The target is a carboxypeptidase regulatory-like domain-containing protein from Rubinisphaera, or possibly one domain of it. The site lies mostly on β-strands and mixes hydrophobic and aromatic side chains with an arginine and several acidic residues. The binder is a 120-residue nanobody (VHH). All structures and binding outcomes described here are computed, not measured.

Target sequence: MLWNVRGLCAVMALLWAIPGCGGGDNGPQTYQVSGLVTYAGKPVSSGRIAFLPPADAGGPSYLFELNEGRYTGEVSAGQKRVEIYGTFETGEMESDDTGEKQIPVLETLPDKYNQSSELEVTISEGNNEDVNFELE

Starting nanobody: QVQLVESGGGLVQAGGSLRLSCAASGSRRGIKEMGWYRQAPGKQREVVATSPIPFFTDYADSVKGRFTISRDNDKNTVDLQMNNLKPEDTADYYCRARVWITSSGTLDYWGQGTQVTVSS

A model of the two together, with the target as the first chain:
């Protein structure tokens, strides 16, 4: 079979009944990915993590929420660039707009983990557990 | 107190283009997400496009391929380029900024809205 896409659509009947399976770059197979993101040894309590195609490559991008530093989602296999956005409390407090309540002073993660990120990871076929990022 | 100032609405013929602009000011805190929403007469407010982080974009199906959201974190702005406008795009358009209040909590701020009318 010279134009056999059956390997991408393994559950197909005789005439391939799975639309979108084995299509071009618009719908690659994805695999479970999960892990923990820490900054200076503490979980990034709230934020987002992005998995991007390598520089000069095309392909889909994936975005997940961080919850107590943890994330889970599905990402296609291969090398990915990673950008991490989030906040952490400095330990200082400030007054709110009314002057009646103290709220924490927040800072965002440094640009070297997001807009200028050099973070990379390789996603394997199959489950990818403990894909962690220990940011300093 | 965060304030959002929208601009760029108006009257346009079907098939035309408009660019909406929104600038956030007064934020002492990081902005988690910015986006554009719309509300047509007699309908509920609906999402048009969001930018959850810089250069990431998400669109309502009805506007994909016609609208483009762009976000500038340095200026705290979000713009919506609307092309190939249709009468069904007629609505009040609202900018939203979701701002961090604590390391685990957010608050949404909304602009006053800008009217877009697309005539046939």

Residues are numbered sequentially along each chain, not by an antibody scheme. In the starting model, CDR2 residues P52, I53, P54 and F56 cover a patch that includes target R48, L63 and Y85. CDR1 supplies salt bridges, and CDR3 lies against target S46, T87, E89 and P104. Each variant is made from and compared with the parent, the best design up to that point.

Computationally, the binder carrying T102V in CDR3 binds less favorably than the parent. The threonine rests against target P104, whereas the valine variant cannot be placed reliably on the target. Since the two side chains are similar in size, the hydroxyl may matter, although the contacts do not show how.

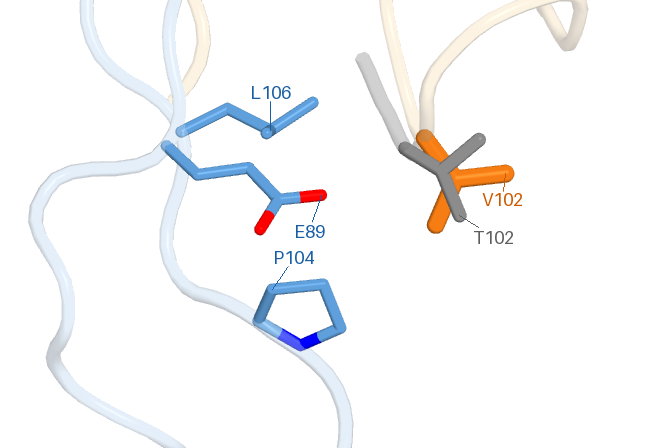
T102V beside target E89, P104 and L106, with the old side chain in gray, the new one in orange and target residues in blue. Dashes in these pictures mark polar contacts in a single prediction; only those that persist from model to model count as bonds in the text.

Together, P52Y and T102V are predicted to destabilize the complex greatly. Binder P52 lies against target R48 and L63 and hydrogen-bonds to R48 through its backbone; the variant has no dependable pose. The loss exceeds that of T102V alone, suggesting that a bulky tyrosine fits poorly in place of this compact CDR2 residue.

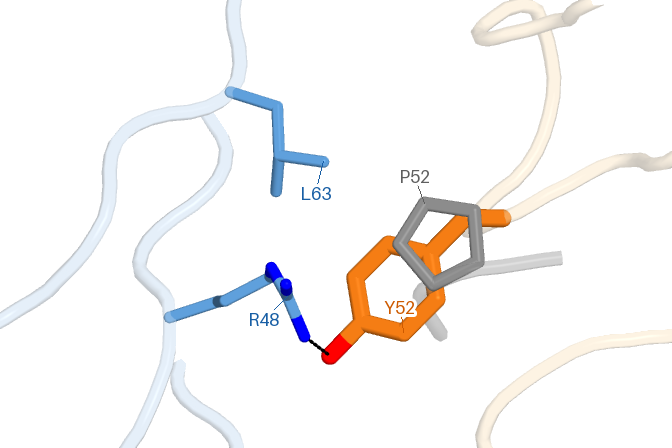
P52Y with target R48 and L63.

Swapping in S103H is expected to give a weaker binder. This CDR3 serine forms a backbone hydrogen bond with target S46 and both touches and hydrogen-bonds to target E89. With histidine the binding mode is uncertain, perhaps because the ring cannot fit where the small hydroxyl does.

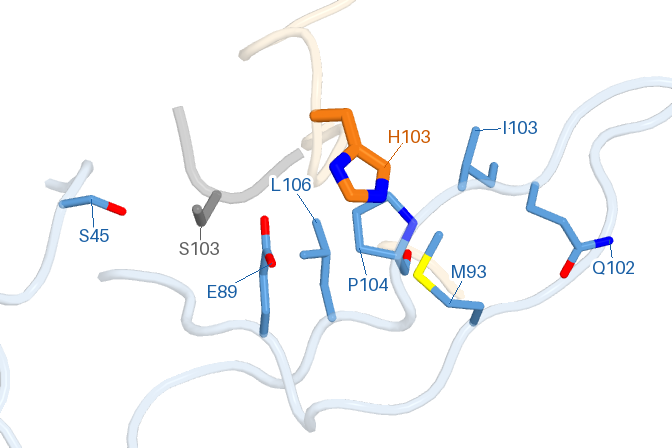
S103H laid onto the parent's pose, with target S45, E89, M93, Q102, I103, P104 and L106.

Consider next K32R with F56I, a pair that hurts predicted binding. In CDR1, K32 forms a salt bridge with target E65 while lying against the like-charged target R48. In CDR2, F56 spans target A50, L52, S61, Y62 and L63. The new contacts cannot be assigned with confidence. Isoleucine may cover that broad patch less well than an aromatic ring, but the two mutations are not separated.

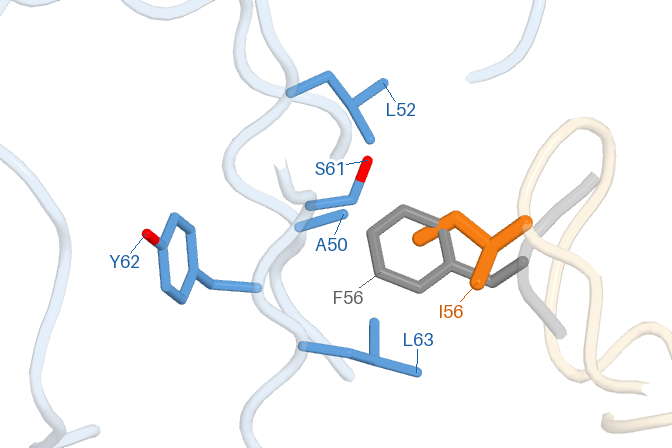
F56I with target A50, L52, S61, Y62 and L63.

In the calculation, the binder carrying I53M and F56Q binds far less favorably than the parent. Binder I53 nestles against target R48, L63 and Y85, beside the patch under binder F56, and no reliable pose remains once both are replaced. A flexible methionine and a polar glutamine plausibly weaken this CDR2 hydrophobic cluster, in unknown shares.

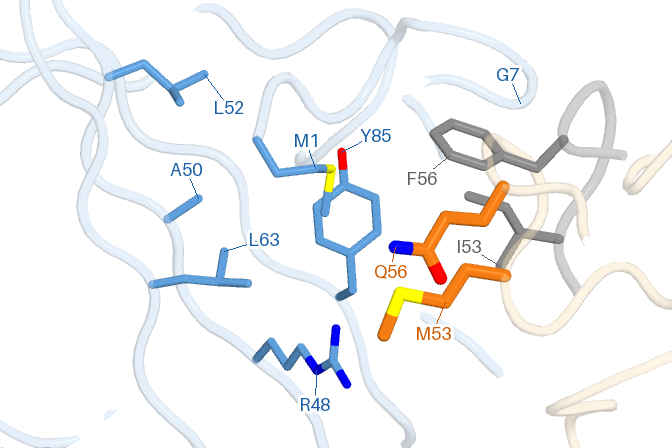
I53M and F56Q, with target residues including R48, A50, L52, L63 and Y85.

E33D leaves the modelled stability of the complex about the same. Aspartate keeps the salt bridge that this CDR1 glutamate makes with target R48, so the pairing appears to tolerate a shorter side chain. Elsewhere, binder D74 comes near the like-charged target D111. The mutation is not carried forward.

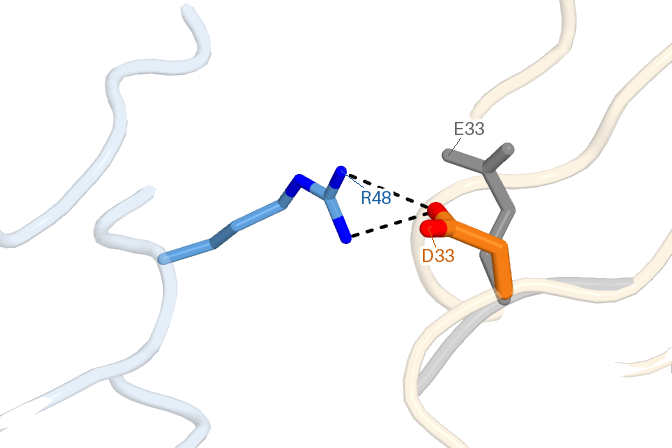
E33D with target R48.

Introducing R28Y is predicted to leave the nanobody a weaker binder. The CDR1 arginine forms salt bridges with target E94 and D97, which a neutral tyrosine cannot reproduce. Their loss is a likely cause, though the variant's placement is too uncertain to confirm it.

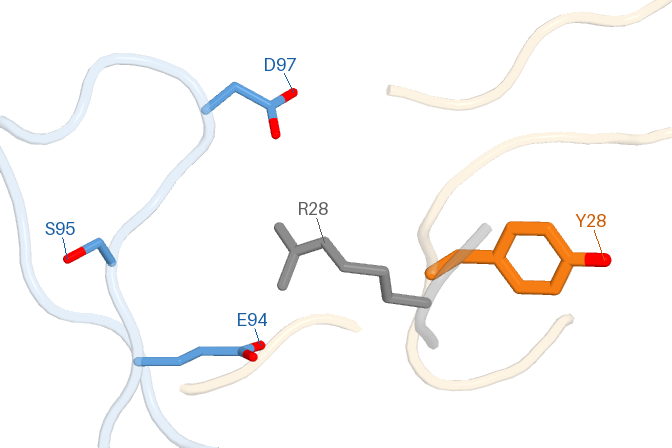
R28Y laid onto the parent's pose, with target E94, S95 and D97.

The next variant combines K32N and I101L, and it makes little difference to predicted binding. Binder N32 only grazes target T87, giving up both the salt bridge to target E65 and the like-charge contact with target R48. In CDR3, I101 only brushes target P104 and L106, while L101 makes a backbone hydrogen bond to target S46. Binder R28 gains a hydrogen bond to the backbone of target S95, and binder W100 and R98 approach target R48. Meanwhile, binder P52 loses its hydrogen bond to that arginine and binder S103 releases target E89. Gains and losses may cancel, and the starting design remains the parent.

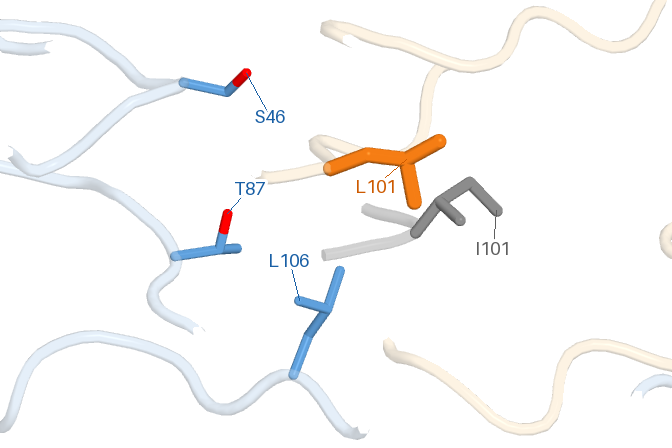
I101L with target S46, T87 and L106, the parent laid onto the variant's pose.

Computationally, the binder carrying K32L and S104A binds more favorably than the parent. Leucine still lies against target R48 but brings no positive charge, which may outweigh the lost salt bridge to target E65. The earlier asparagine also removes the charge but lacks this packing. At CDR3 position 104, serine and alanine alike only skim target S45 and S46. Binder W100 gains contact with target G86, binder S103 loses packing against target E89, and binder R98 moves near target R48. The contacts point toward K32L, but neither mutation is tested alone. Both pass into the new parent.

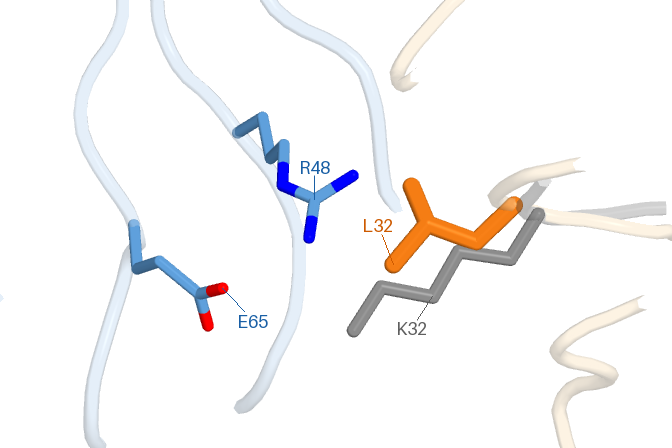
K32L with target R48 and E65.

I53W is predicted to destabilize the complex severely. The CDR2 isoleucine fits among target R48, L63 and Y85, while the tryptophan variant finds no trustworthy pose. The indole is probably too large for that space.

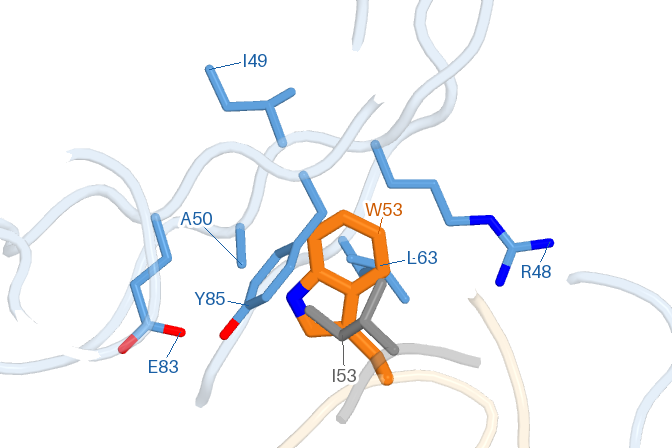
I53W with target R48, I49, A50, L63, E83 and Y85.

Swapping in P52L is expected to give a much weaker binder. The proline's contacts with target R48 and L63 give way to an ill-defined pose. Leucine is also hydrophobic, so the position seems to depend on proline's compact shape or its restraint of the CDR2 backbone.

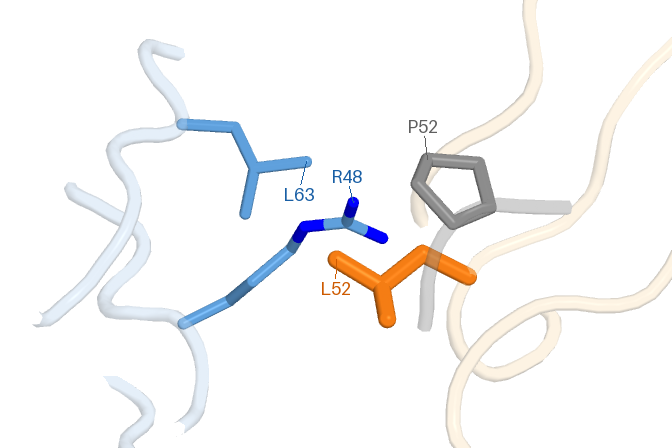
P52L laid onto the parent's pose, with target R48 and L63.

Consider now R98Q in CDR3, which helps predicted binding. The binder's arginine sits close to target R48, placing two positive charges together, whereas glutamine is neutral and makes only slight contact with it. No other contacts are gained, so relief of repulsion is the likely explanation. This variant becomes the parent.

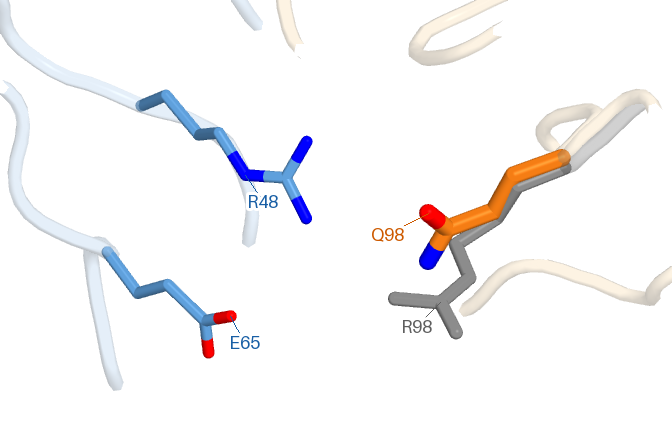
R98Q with target R48 and E65.

On this parent, the binder carrying P52L is computed to bind far less favorably. Again, no reliable arrangement replaces the proline's packing on target R48 and L63 or its backbone hydrogen bond. Removing a repulsive charge near target R48 does not appear to make leucine more acceptable.

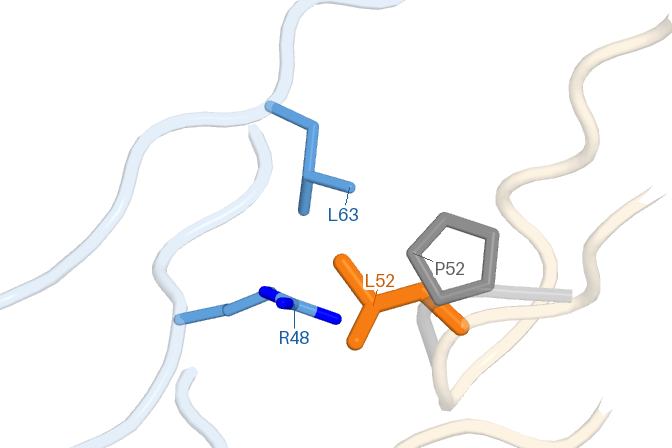
P52L superimposed on the parent's pose, with target R48 and L63.

I53G with A104T greatly destabilizes the modelled complex, leaving its geometry uncertain. Glycine removes the side chain that meets target R48, L63 and Y85 and may loosen CDR2. Binder A104 has only marginal contact with target S45 and S46, so I53G is the likelier cause, although the threonine cannot be excluded.

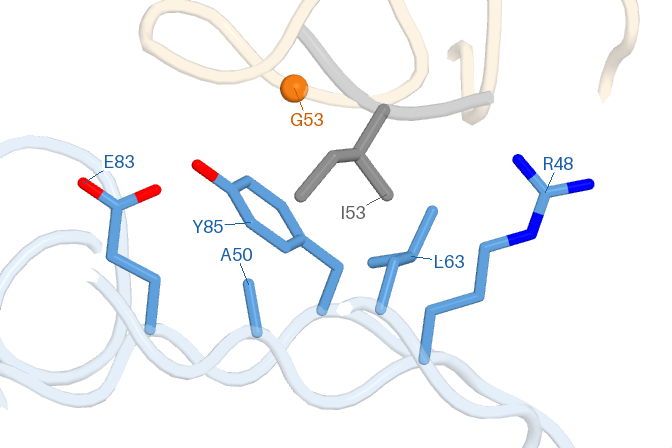
I53G with target R48, A50, L63, E83 and Y85.

Introducing Q98Y is predicted to leave a far weaker binder. Glutamine lightly touches target R48, while tyrosine holds no consistent contact with the target. In CDR1, R29 also loses its hydrogen bond to the backbone of target P104 and its packing against target L106. Neutrality is thus not enough at binder position 98. The ring may disturb the loops indirectly, but its own contacts do not explain so large a loss.

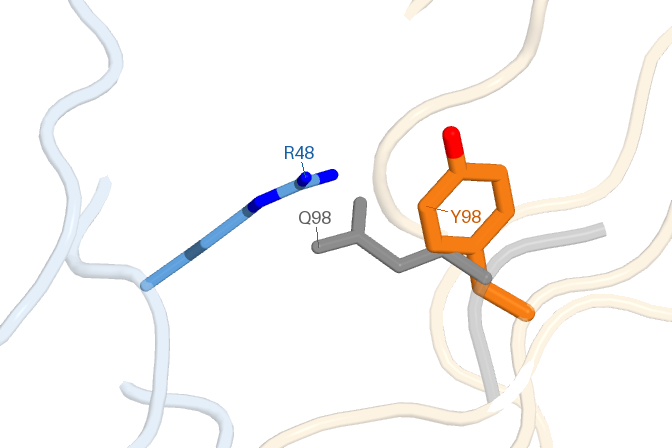
Q98Y with target R48.

The next mutation is G30P in CDR1, and it greatly helps predicted binding. Glycine scarcely reaches target T108, whereas the proline ring lies against target T87, L106, E107 and T108. The pose shifts, and binder I31 gains a backbone hydrogen bond to target Y85. Proline probably fills unused space over these strands and may also stiffen the loop in a suitable shape. The mutation is carried forward.

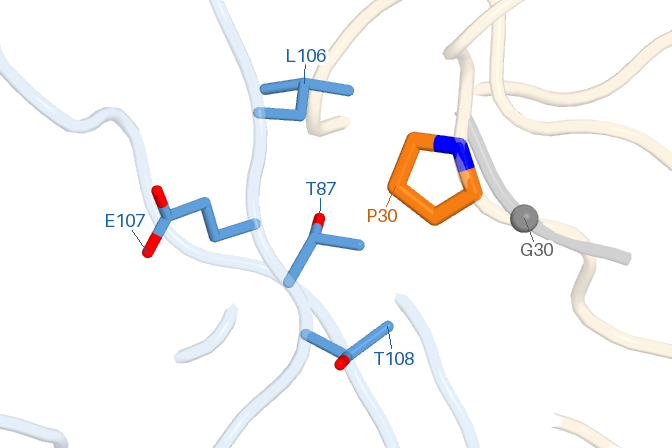
G30P with target T87, L106, E107 and T108.

Computationally, the binder carrying P52L in this background binds far less favorably than the parent. Leucine does rest on target R48 and L63, but the backbone hydrogen bond to R48 disappears and the pose shifts. Binder E33 loses its salt bridge to target R48, and binder I53 parts from target R48 and L63. The K32N and I101L variant loses the same hydrogen bond at no net predicted cost, so displacement of the neighboring contacts may matter more.

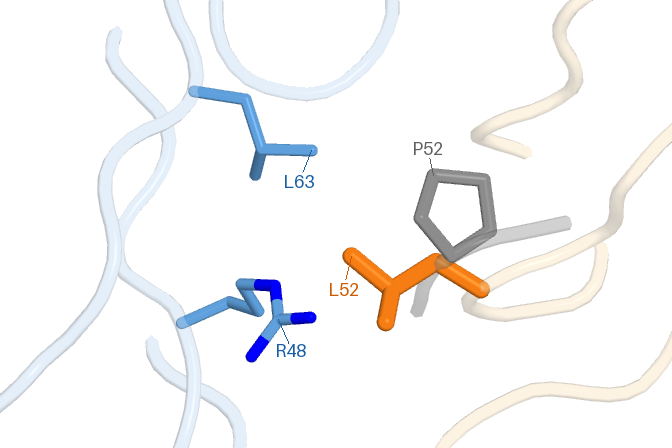
P52L with target R48 and L63.

The best design overall carries G30P, K32L, R98Q and S104A. It is predicted to bind far better than the starting nanobody, and its interface is modelled with confidence.

Final nanobody: QVQLVESGGGLVQAGGSLRLSCAASGSRRPILEMGWYRQAPGKQREVVATSPIPFFTDYADSVKGRFTISRDNDKNTVDLQMNNLKPEDTADYYCRAQVWITSAGTLDYWGQGTQVTVSS

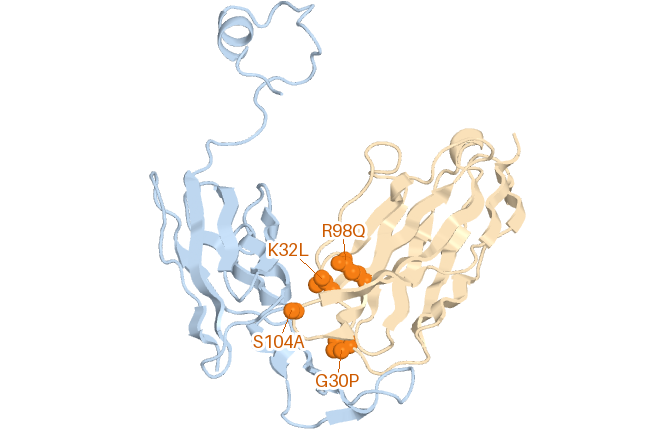
The final complex, with the target in pale blue, the binder in pale orange and side chains that differ from the start as orange spheres.

The predictions favor a binder that surrounds target R48 with packing and complementary charge. On the binder, this means an acid at position 33, either glutamate or aspartate, and a neutral glutamine at 98 in preference to arginine or tyrosine. Leucine at 32 fits the same logic, although its benefit is seen only together with alanine at 104. CDR2 carries the hydrophobic contact around target L63 and Y85, with a compact proline at 52, isoleucine at 53, proline at 54 and phenylalanine at 56, the last tested only in double mutants.

In CDR1, the predictions strongly favor proline at 30, lying across target T87 and L106 to T108, while binder R29 pairs with target E94. Arginine at binder position 28 is preferred to tyrosine in the starting design, though its salt bridges are absent from the final interface. In CDR3, W100 covers target Y85 to T87 and L106, and the small hydroxyl residues at 102 and 103 fare better than the replacements tried. The changes to avoid are positive charge beside target R48, larger side chains at binder position 52, much larger or probably much smaller ones at 53, and tyrosine at 98.